Nanobody substitutions against ribosomal protein uS11

The target was small ribosomal subunit protein uS11 from Rickettsiales: MAKKVVYSGIVHVVASFNNTYVCVTDLNGCVIAWSSSGANNFKGSKKSTPYAAQIAARSAITKAYDQYGLRAATVKISGPGAGRESAVRAVAEKVIVTAIEDRTPVPHNGTQPPKRRRI

The starting nanobody, numbered sequentially along its chain, was: QVQLVESGGALVQPGGSLRLSCAASGFTLSDRLGRWYRQAPGKEREWVAGMSTIFDLISYEDSVKGRFTISRDDARNTVYLQMNSLKPEDTAVYYCNVMQDEDYWGQGTQVTVSS

Structure prediction before any mutation:
């Protein structure tokens, strides 16, 4: 189908409470491979496990590696799910991970001044 | 069960605008990847735009950036493609695609840009 070669790309990982989603894009954001733990036949609470995340990431990265020639990627991860490190490790099995961006929110509320007045 | 229905394709003059719609039924768009592709006569189908709320992604093929806008309305379960500053090169059948466990496609809507 596509004859495009993508040597460097971005792996997006969202580890939610219910599922781990993985997609691989080129540098423009065009999705070249997609997978999830649900798409790999994990069900219920097993969809959010580290093992299911590993399988989802391996599936997506292998497609990108084989079909588009992917060899290097930045990994952008977010969400509270348990499979974050497992997904990154699975990506690294096939490609060079050039950077990891963790988009999980960092709490800063303990240092924020009150904005409301007491009147 | 799953159905995608495109609409909005028309004949339009260069420089004009069109809005394509892709209404989904049998599922919700929620965590799914929505995409638009197009196929010009004698050419392979090519990706145009994609969006996903799960991945916080909105992306466009280079030749349409700044002219086309992909969006969605979760209440109407619909993906849109707003096409501005249309050129004859944009003439194609436009296909809606939604990723589930495998790709799901609509039947396409014809856009023709010609004087």
């Amino acid at each position: 189908m596509a004859k495009k070669v993508v040597y460097s790309g971005i792996v997006h990982v969202v580890a939610s409470f219910n599922n781990t989603y993985v997609c691989v894009t080129d540098l423009n954001g065009c999705v070249i491979a997609w997978s999830s733990s649900g798409a790999n036949n994990f069900k219920g609470s097993k969809k959010s496990t580290p093992y299911a995340a590993q399988i989802a990431a391996r599936s997506a990265i292998t497609k990108a590696y084989d079909q588009y020639g992917l060899r290097a990627a930045t990994v952008k991860i977010s969400g509270p799910g348990a499979g974050r490190e497992s997904a990154v490790r699975a990506v690294a099995e096939k490609v060079i991970v050039t950077a990891i961006e963790d988009r999980t929110p960092v709490p800063h509320n303990g240092t924020q001044p009150p904005k409301r007045r007491r009147i | 069960q799953v159905q995608l229905v495109e609409s909005g394709g028309a004949l339009v003059q260069p420089g004009g605008s069109l809005r394509l719609s892709c209404a989904a039924s049998g599922f919700t768009l929620s965590d799914r990847l929505g995409r638009w592709y197009r196929q010009a006569p004698g050419k392979e189908r090519e990706w145009v735009a994609g969006m996903s709320t799960i991945f916080d992604l909105i992306s466009y093929e280079d030749s349409v950036k700044g002219r086309f806008t992909i969006s969605r309305d979760d209440a109407r379960n619909t993906v849109y493609l707003q096409m501005n500053s249309l050129k004859p090169e944009d003439t194609a059948v436009y296909y809606c695609n939604v990723m589930q466990d495998e790709d799901y496609w609509g039947q396409g809507t014809q856009v023709t840009v010609s004087s």

All structures and binding outcomes here were computed predictions, and none was measured.

1. D31F in CDR1 and I54N in CDR2 were predicted to diminish binding. Nanobody D31 had only grazed target Y21, while I54 had rested against target V14 and Y21. The candidate could not be placed reliably. A polar amide may have suited that hydrophobic strand surface poorly, though the added phenyl ring could also have interfered.

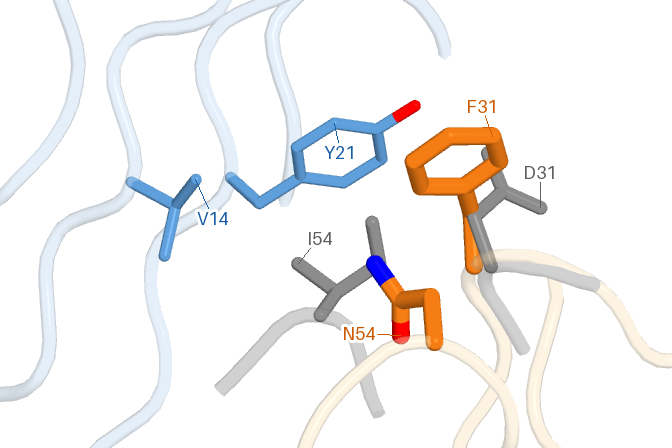
D31F and I54N overlaid on the parent pose near target V14 and Y21, with old side chains gray, new ones orange and target residues blue. Only one of the repeated predictions is pictured each time, with dashes for its possible hydrogen bonds; the text follows the consensus of the predictions, so the two can differ.

2. Combining I54T and L57A in CDR2 with Q100I and D101R in CDR3 sharply diminished predicted binding. Nanobody L57 had leaned on target H12, whereas Q100 and D101 had merely brushed target W34 and A39, respectively. No dependable complex emerged, perhaps because the two CDR2 substitutions stripped away nonpolar surface.

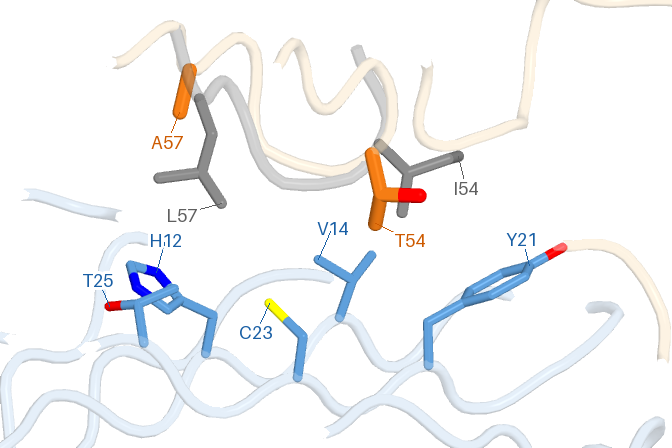
L57A and I54T overlaid on the parent pose near target H12, V14 and Y21.

3. With L57F, S59K, M99D and Q100I, predicted binding fell. In CDR2, S59 had hydrogen-bonded to the backbone of target G29, and in CDR3, M99 had lain against target W34. Putting charges at both sites may have been costly, but the candidate's position was too uncertain to tell.

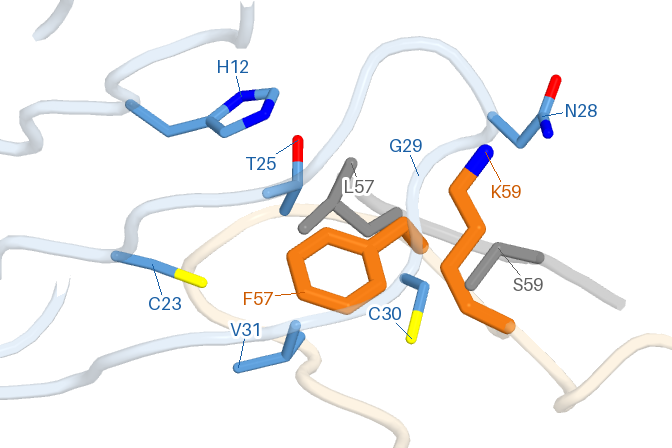
L57F and S59K beside target H12 and G29.

4. F55N and L57Y, both in CDR2, were predicted to diminish binding severely. The F55 ring had been the hub of the interface, touching target H12, V14, Y21, V22, C23 and W34, all on strands. A small, polar asparagine probably could not fill that site, although the tyrosine may have contributed to the loss of a defined pose.

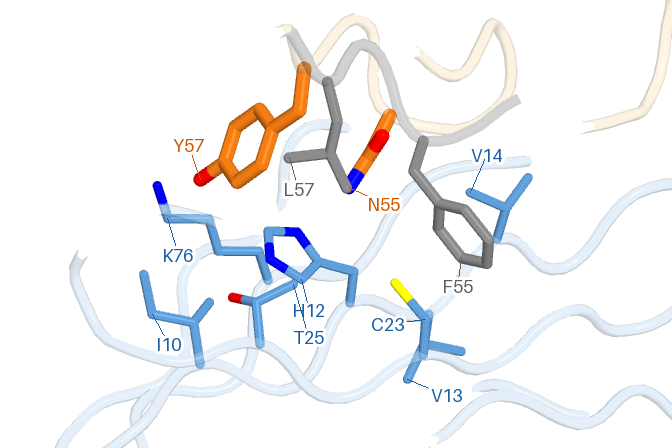
F55N and L57Y overlaid on the parent pose near target H12, V14 and C23.

5. L33V in CDR1 and D101S in CDR3 were predicted to boost binding, and this candidate became the parent sequence. The shorter valine kept the leucine's contact with target V31. S101 skimmed target W34 instead of A39, and neighboring Q100 now settled against W34. Less bulk or the loss of a charge may have let CDR3 sit closer to the tryptophan.

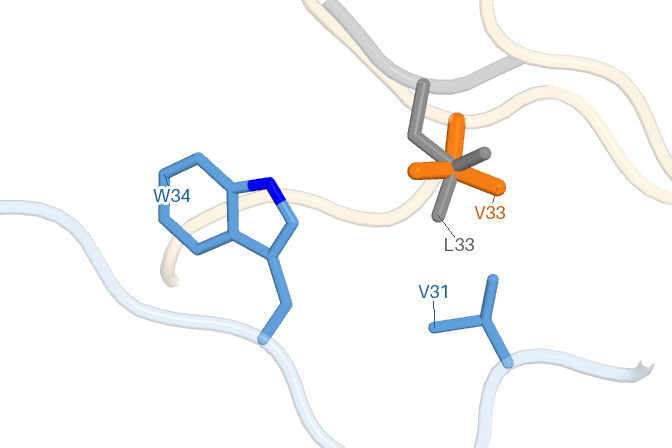
L33V beside target V31 and W34.

6. Pairing the reversion V33L with S59Q greatly diminished predicted binding. The parent's contacts with target V31 and G29 gave way to an unresolved arrangement. Since leucine had been compatible with a defined interface at the start, suspicion fell more on glutamine, which may have been too long for serine's backbone hydrogen bond.

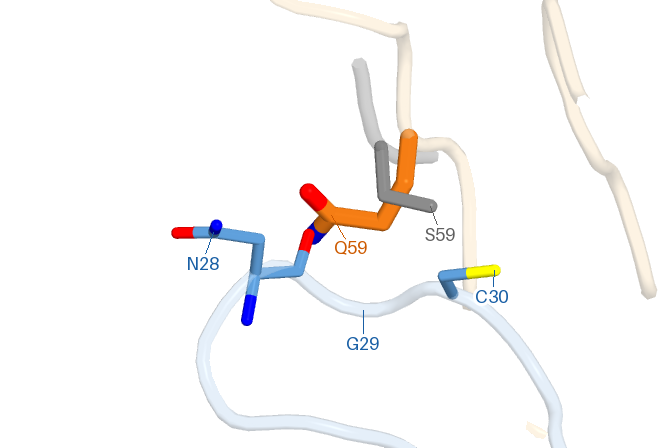
S59Q beside target N28, G29 and C30.

7. The candidate carrying L57Y and M99G showed a steep drop in predicted binding. Nanobody M99 had bridged target V31 and W34, which glycine had no side chain to do, and tyrosine added bulk where leucine had met target H12. Either could explain why the model found no convincing placement.

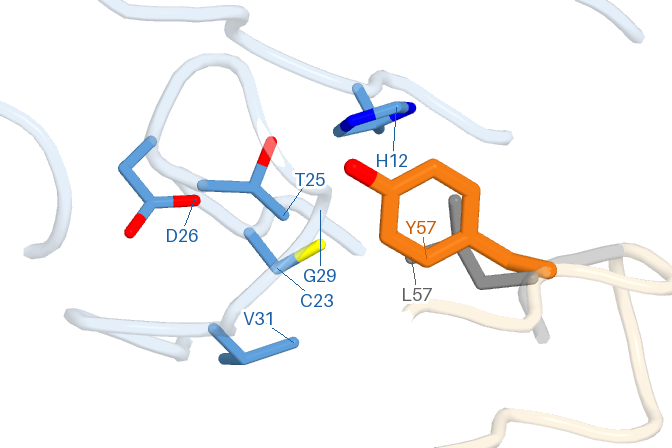
L57Y overlaid on the parent pose near target H12 and T25.

8. F55L and L57I were predicted to diminish binding substantially. Both preserved hydrophobic character, yet the orientation on the target became uncertain. Leucine lacked the broad, flat face that F55 had presented between target H12, Y21 and W34, suggesting that shape mattered there as well.

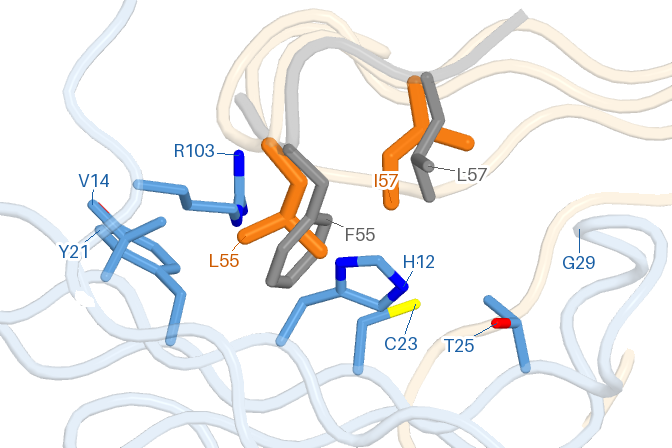
F55L and L57I beside target H12, V14, Y21 and C23.

9. I54D, F55Y, S59N and S101T together brought a large decline in predicted binding. They put a charge where I54 had met target V14, added a hydroxyl to the central ring and replaced the serine bonded to target G29. Without a trustworthy complex, these effects could not be separated.

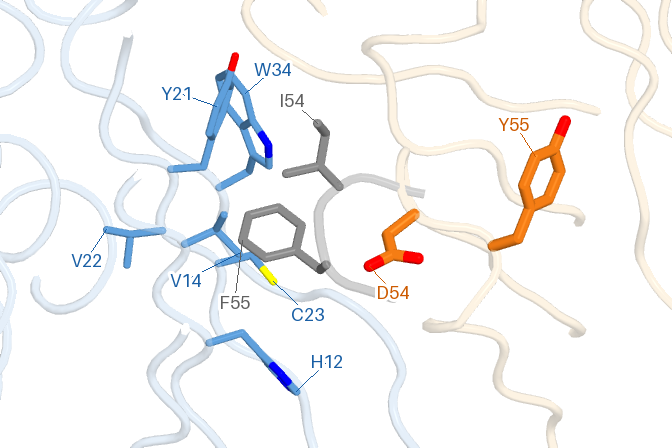
F55Y and I54D overlaid on the parent pose near target V14, Y21 and W34.

10. S59T and Q100V were predicted to diminish binding. Threonine retained both the hydrogen bond and the close contact with target G29, but valine only grazed target W34, where glutamine had lain against it. That looser contact or threonine's extra methyl may have been responsible.

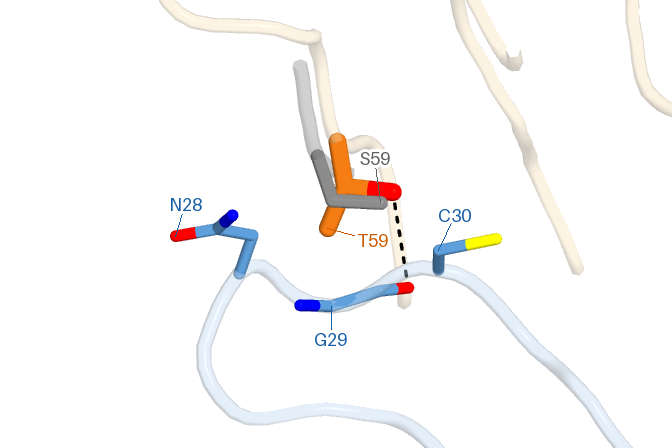
S59T beside target N28, G29 and C30.

11. For R35K in CDR1 with S59M, predicted binding diminished dramatically, and the pose was indeterminate. Nanobody R35 and S59 had hydrogen-bonded to the backbone of target V31 and G29, respectively. Lysine kept the charge without arginine's geometry, and methionine had no hydroxyl, so both anchors on this loop were probably compromised.

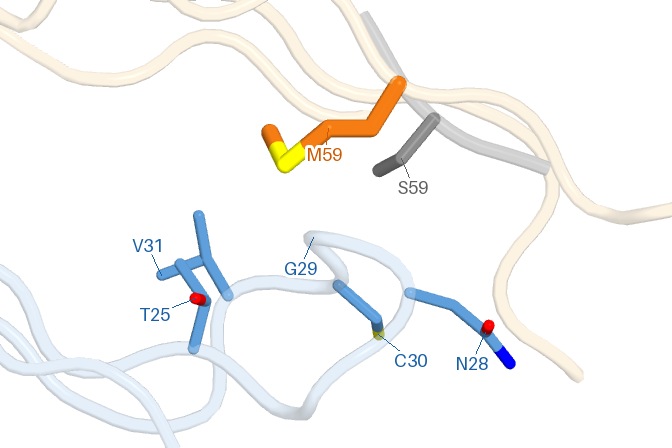
S59M beside target G29, C30 and V31.

12. I54R and Q100Y were predicted to diminish binding heavily. A long, charged side chain replaced the isoleucine against target V14 and Y21, and a bulky ring replaced the glutamine at target W34. No clear binding mode remained, consistent with either charge mismatch or crowding.

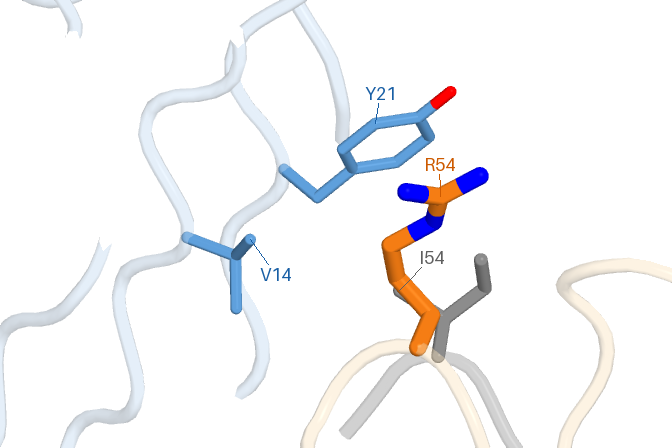
I54R beside target V14 and Y21.

13. Introducing S59Y and S101T diminished predicted binding. The tyrosine spread across target G29, C30 and V31, trading the backbone hydrogen bond at G29 for one at V31. T101 lightly touched target W34 and A39, and nanobody M99 gained target A33. These broader contacts did not explain the decline.

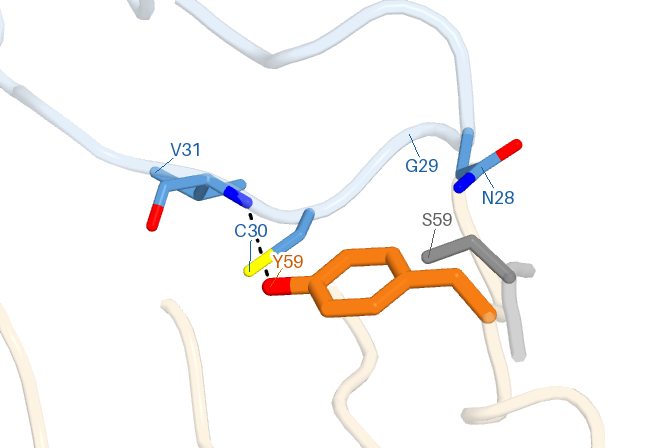
S59Y beside target G29, C30 and V31.

14. G34S, I54V, L57I and Q100G boosted predicted binding and were carried forward as the parent sequence. V54 still met target V14 and Y21, and I57 still met target H12, while S34 in CDR1 made no lasting contact. G100 only skirted target W34 and K63, but nanobody M99 gained target A33, possibly because glycine let CDR3 adjust. No single substitution could be credited, although the tolerance of I57 pointed to F55L as the problem in candidate 8.

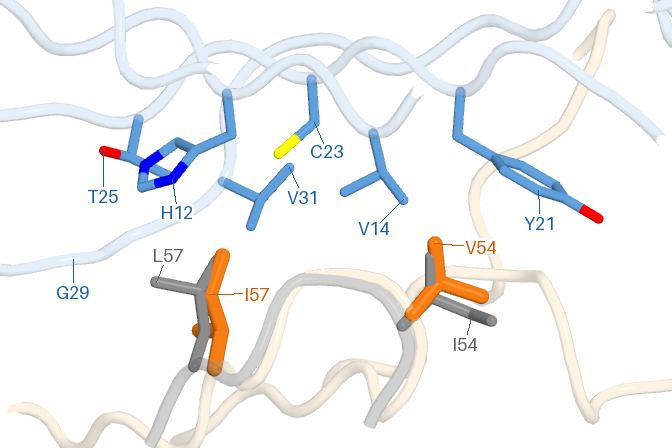
L57I and I54V beside target H12, V14 and Y21.

15. I57N with S59Y was predicted to diminish binding drastically. These replaced the nonpolar partner of target H12 and the serine at target G29, leaving the placement in doubt. Y59 had allowed a defined complex in candidate 13, which tentatively implicated the polar asparagine, though the parent had changed since.

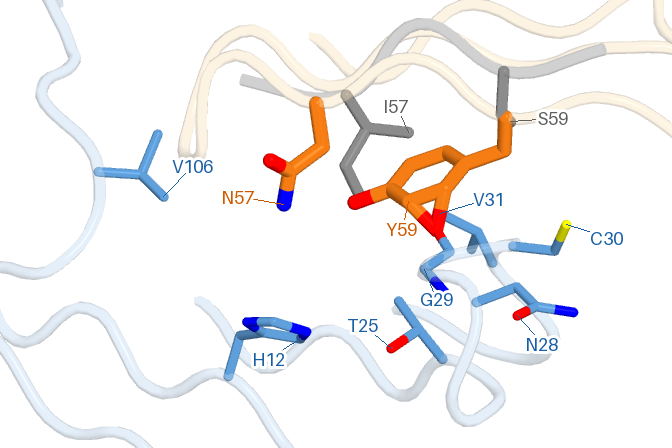
S59Y and I57N beside target H12, G29 and V31.

16. Two CDR1 substitutions, L29I and R32L, were predicted to boost binding, and both entered the parent sequence. Position 29 had no persistent target contact before or after, while L32 lay against target W34 as arginine had. An uncharged side chain may have suited the indole better, or I29 may have helped shape the loop.

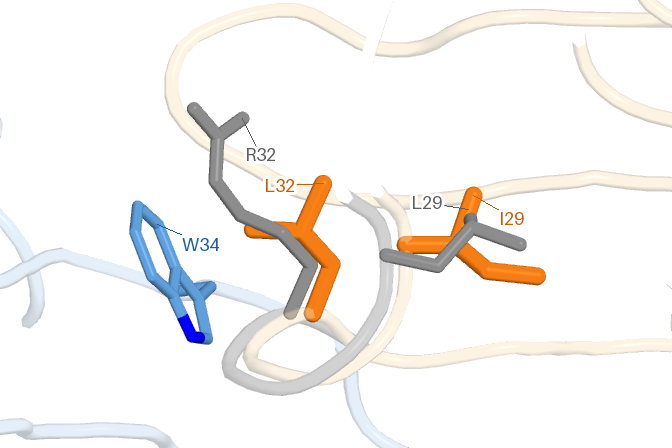
R32L and L29I with target W34.

17. L32I, V33Y, R35W and F55E cut predicted binding sharply. Two large aromatics replaced the valine touching target V31 and W34 and the arginine bonded to the V31 backbone. A carboxylate also took the central ring's largely hydrophobic site, so the lack of a credible complex had several plausible causes.

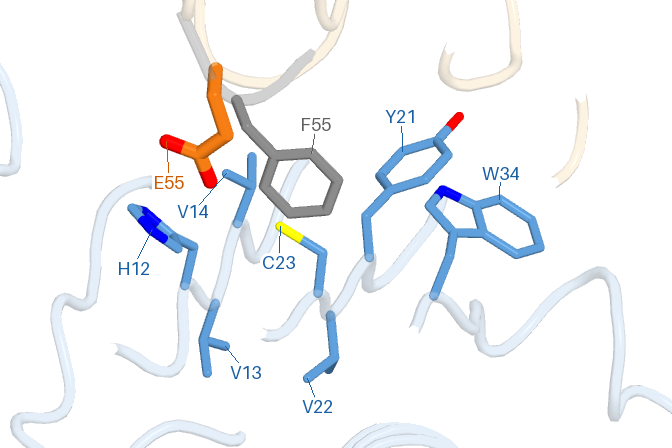
F55E overlaid on the parent pose near target H12, V14, Y21 and W34.

18. M99I and G100L in CDR3 were predicted to diminish binding greatly. Methionine had stretched along target I32, A33 and W34, whereas the branched isoleucine reached only target V31, and L100 remained marginal at W34. In CDR1, D31 lost its hydrogen bond and contact with target Y21, and L32 lost W34, suggesting that the disturbance spread beyond CDR3.

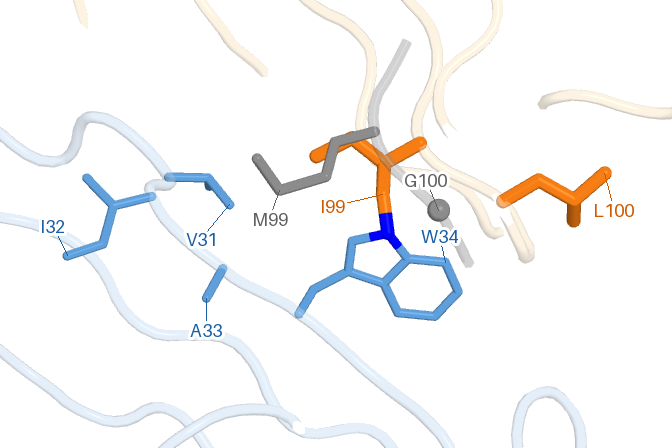
M99I and G100L beside target V31, I32, A33 and W34.

The best design overall was candidate 16, carrying L29I, R32L, L33V, G34S, I54V, L57I, Q100G and D101S. Its interface was confidently modelled, and its predicted binding far exceeded that of the start.

Its sequence was: QVQLVESGGALVQPGGSLRLSCAASGFTISDLVSRWYRQAPGKEREWVAGMSTVFDIISYEDSVKGRFTISRDDARNTVYLQMNSLKPEDTAVYYCNVMGSEDYWGQGTQVTVSS

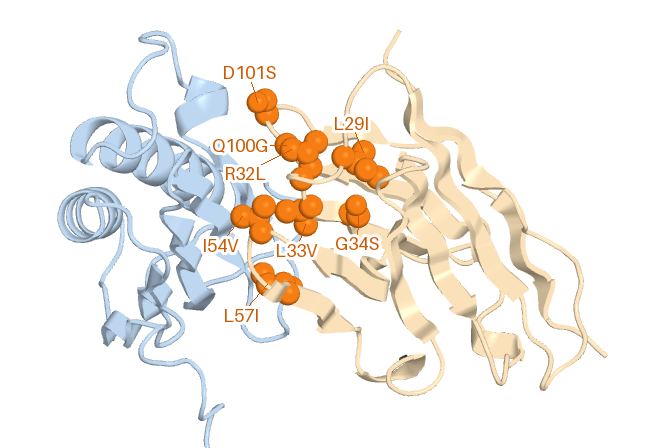
The final complex, with target pale blue, nanobody pale orange and side chains that differ from the start as orange spheres.

The predictions favored compact hydrophobic coverage of the target's strands, with the caveat that substitutions were always tried in combination. Nanobody F55 was central, flanked by branched aliphatic residues at 54, against target V14 and Y21, and at 57, against target H12. Target W34 was also covered by L32, V33 and the flexible M99, which extended along target I32 and A33.

Around this core, the favored design held the target's loop through backbone hydrogen bonds from R35 to target V31 and from S59 to target G29. Framework W47 rested on target G29 and C30, D31 hydrogen-bonded to target Y21, and positions 100 and 101 stayed small. The predictions argued against polar or charged residues at 54, aromatic or polar ones at 57, and replacing R35, F55, S59 or M99, even conservatively.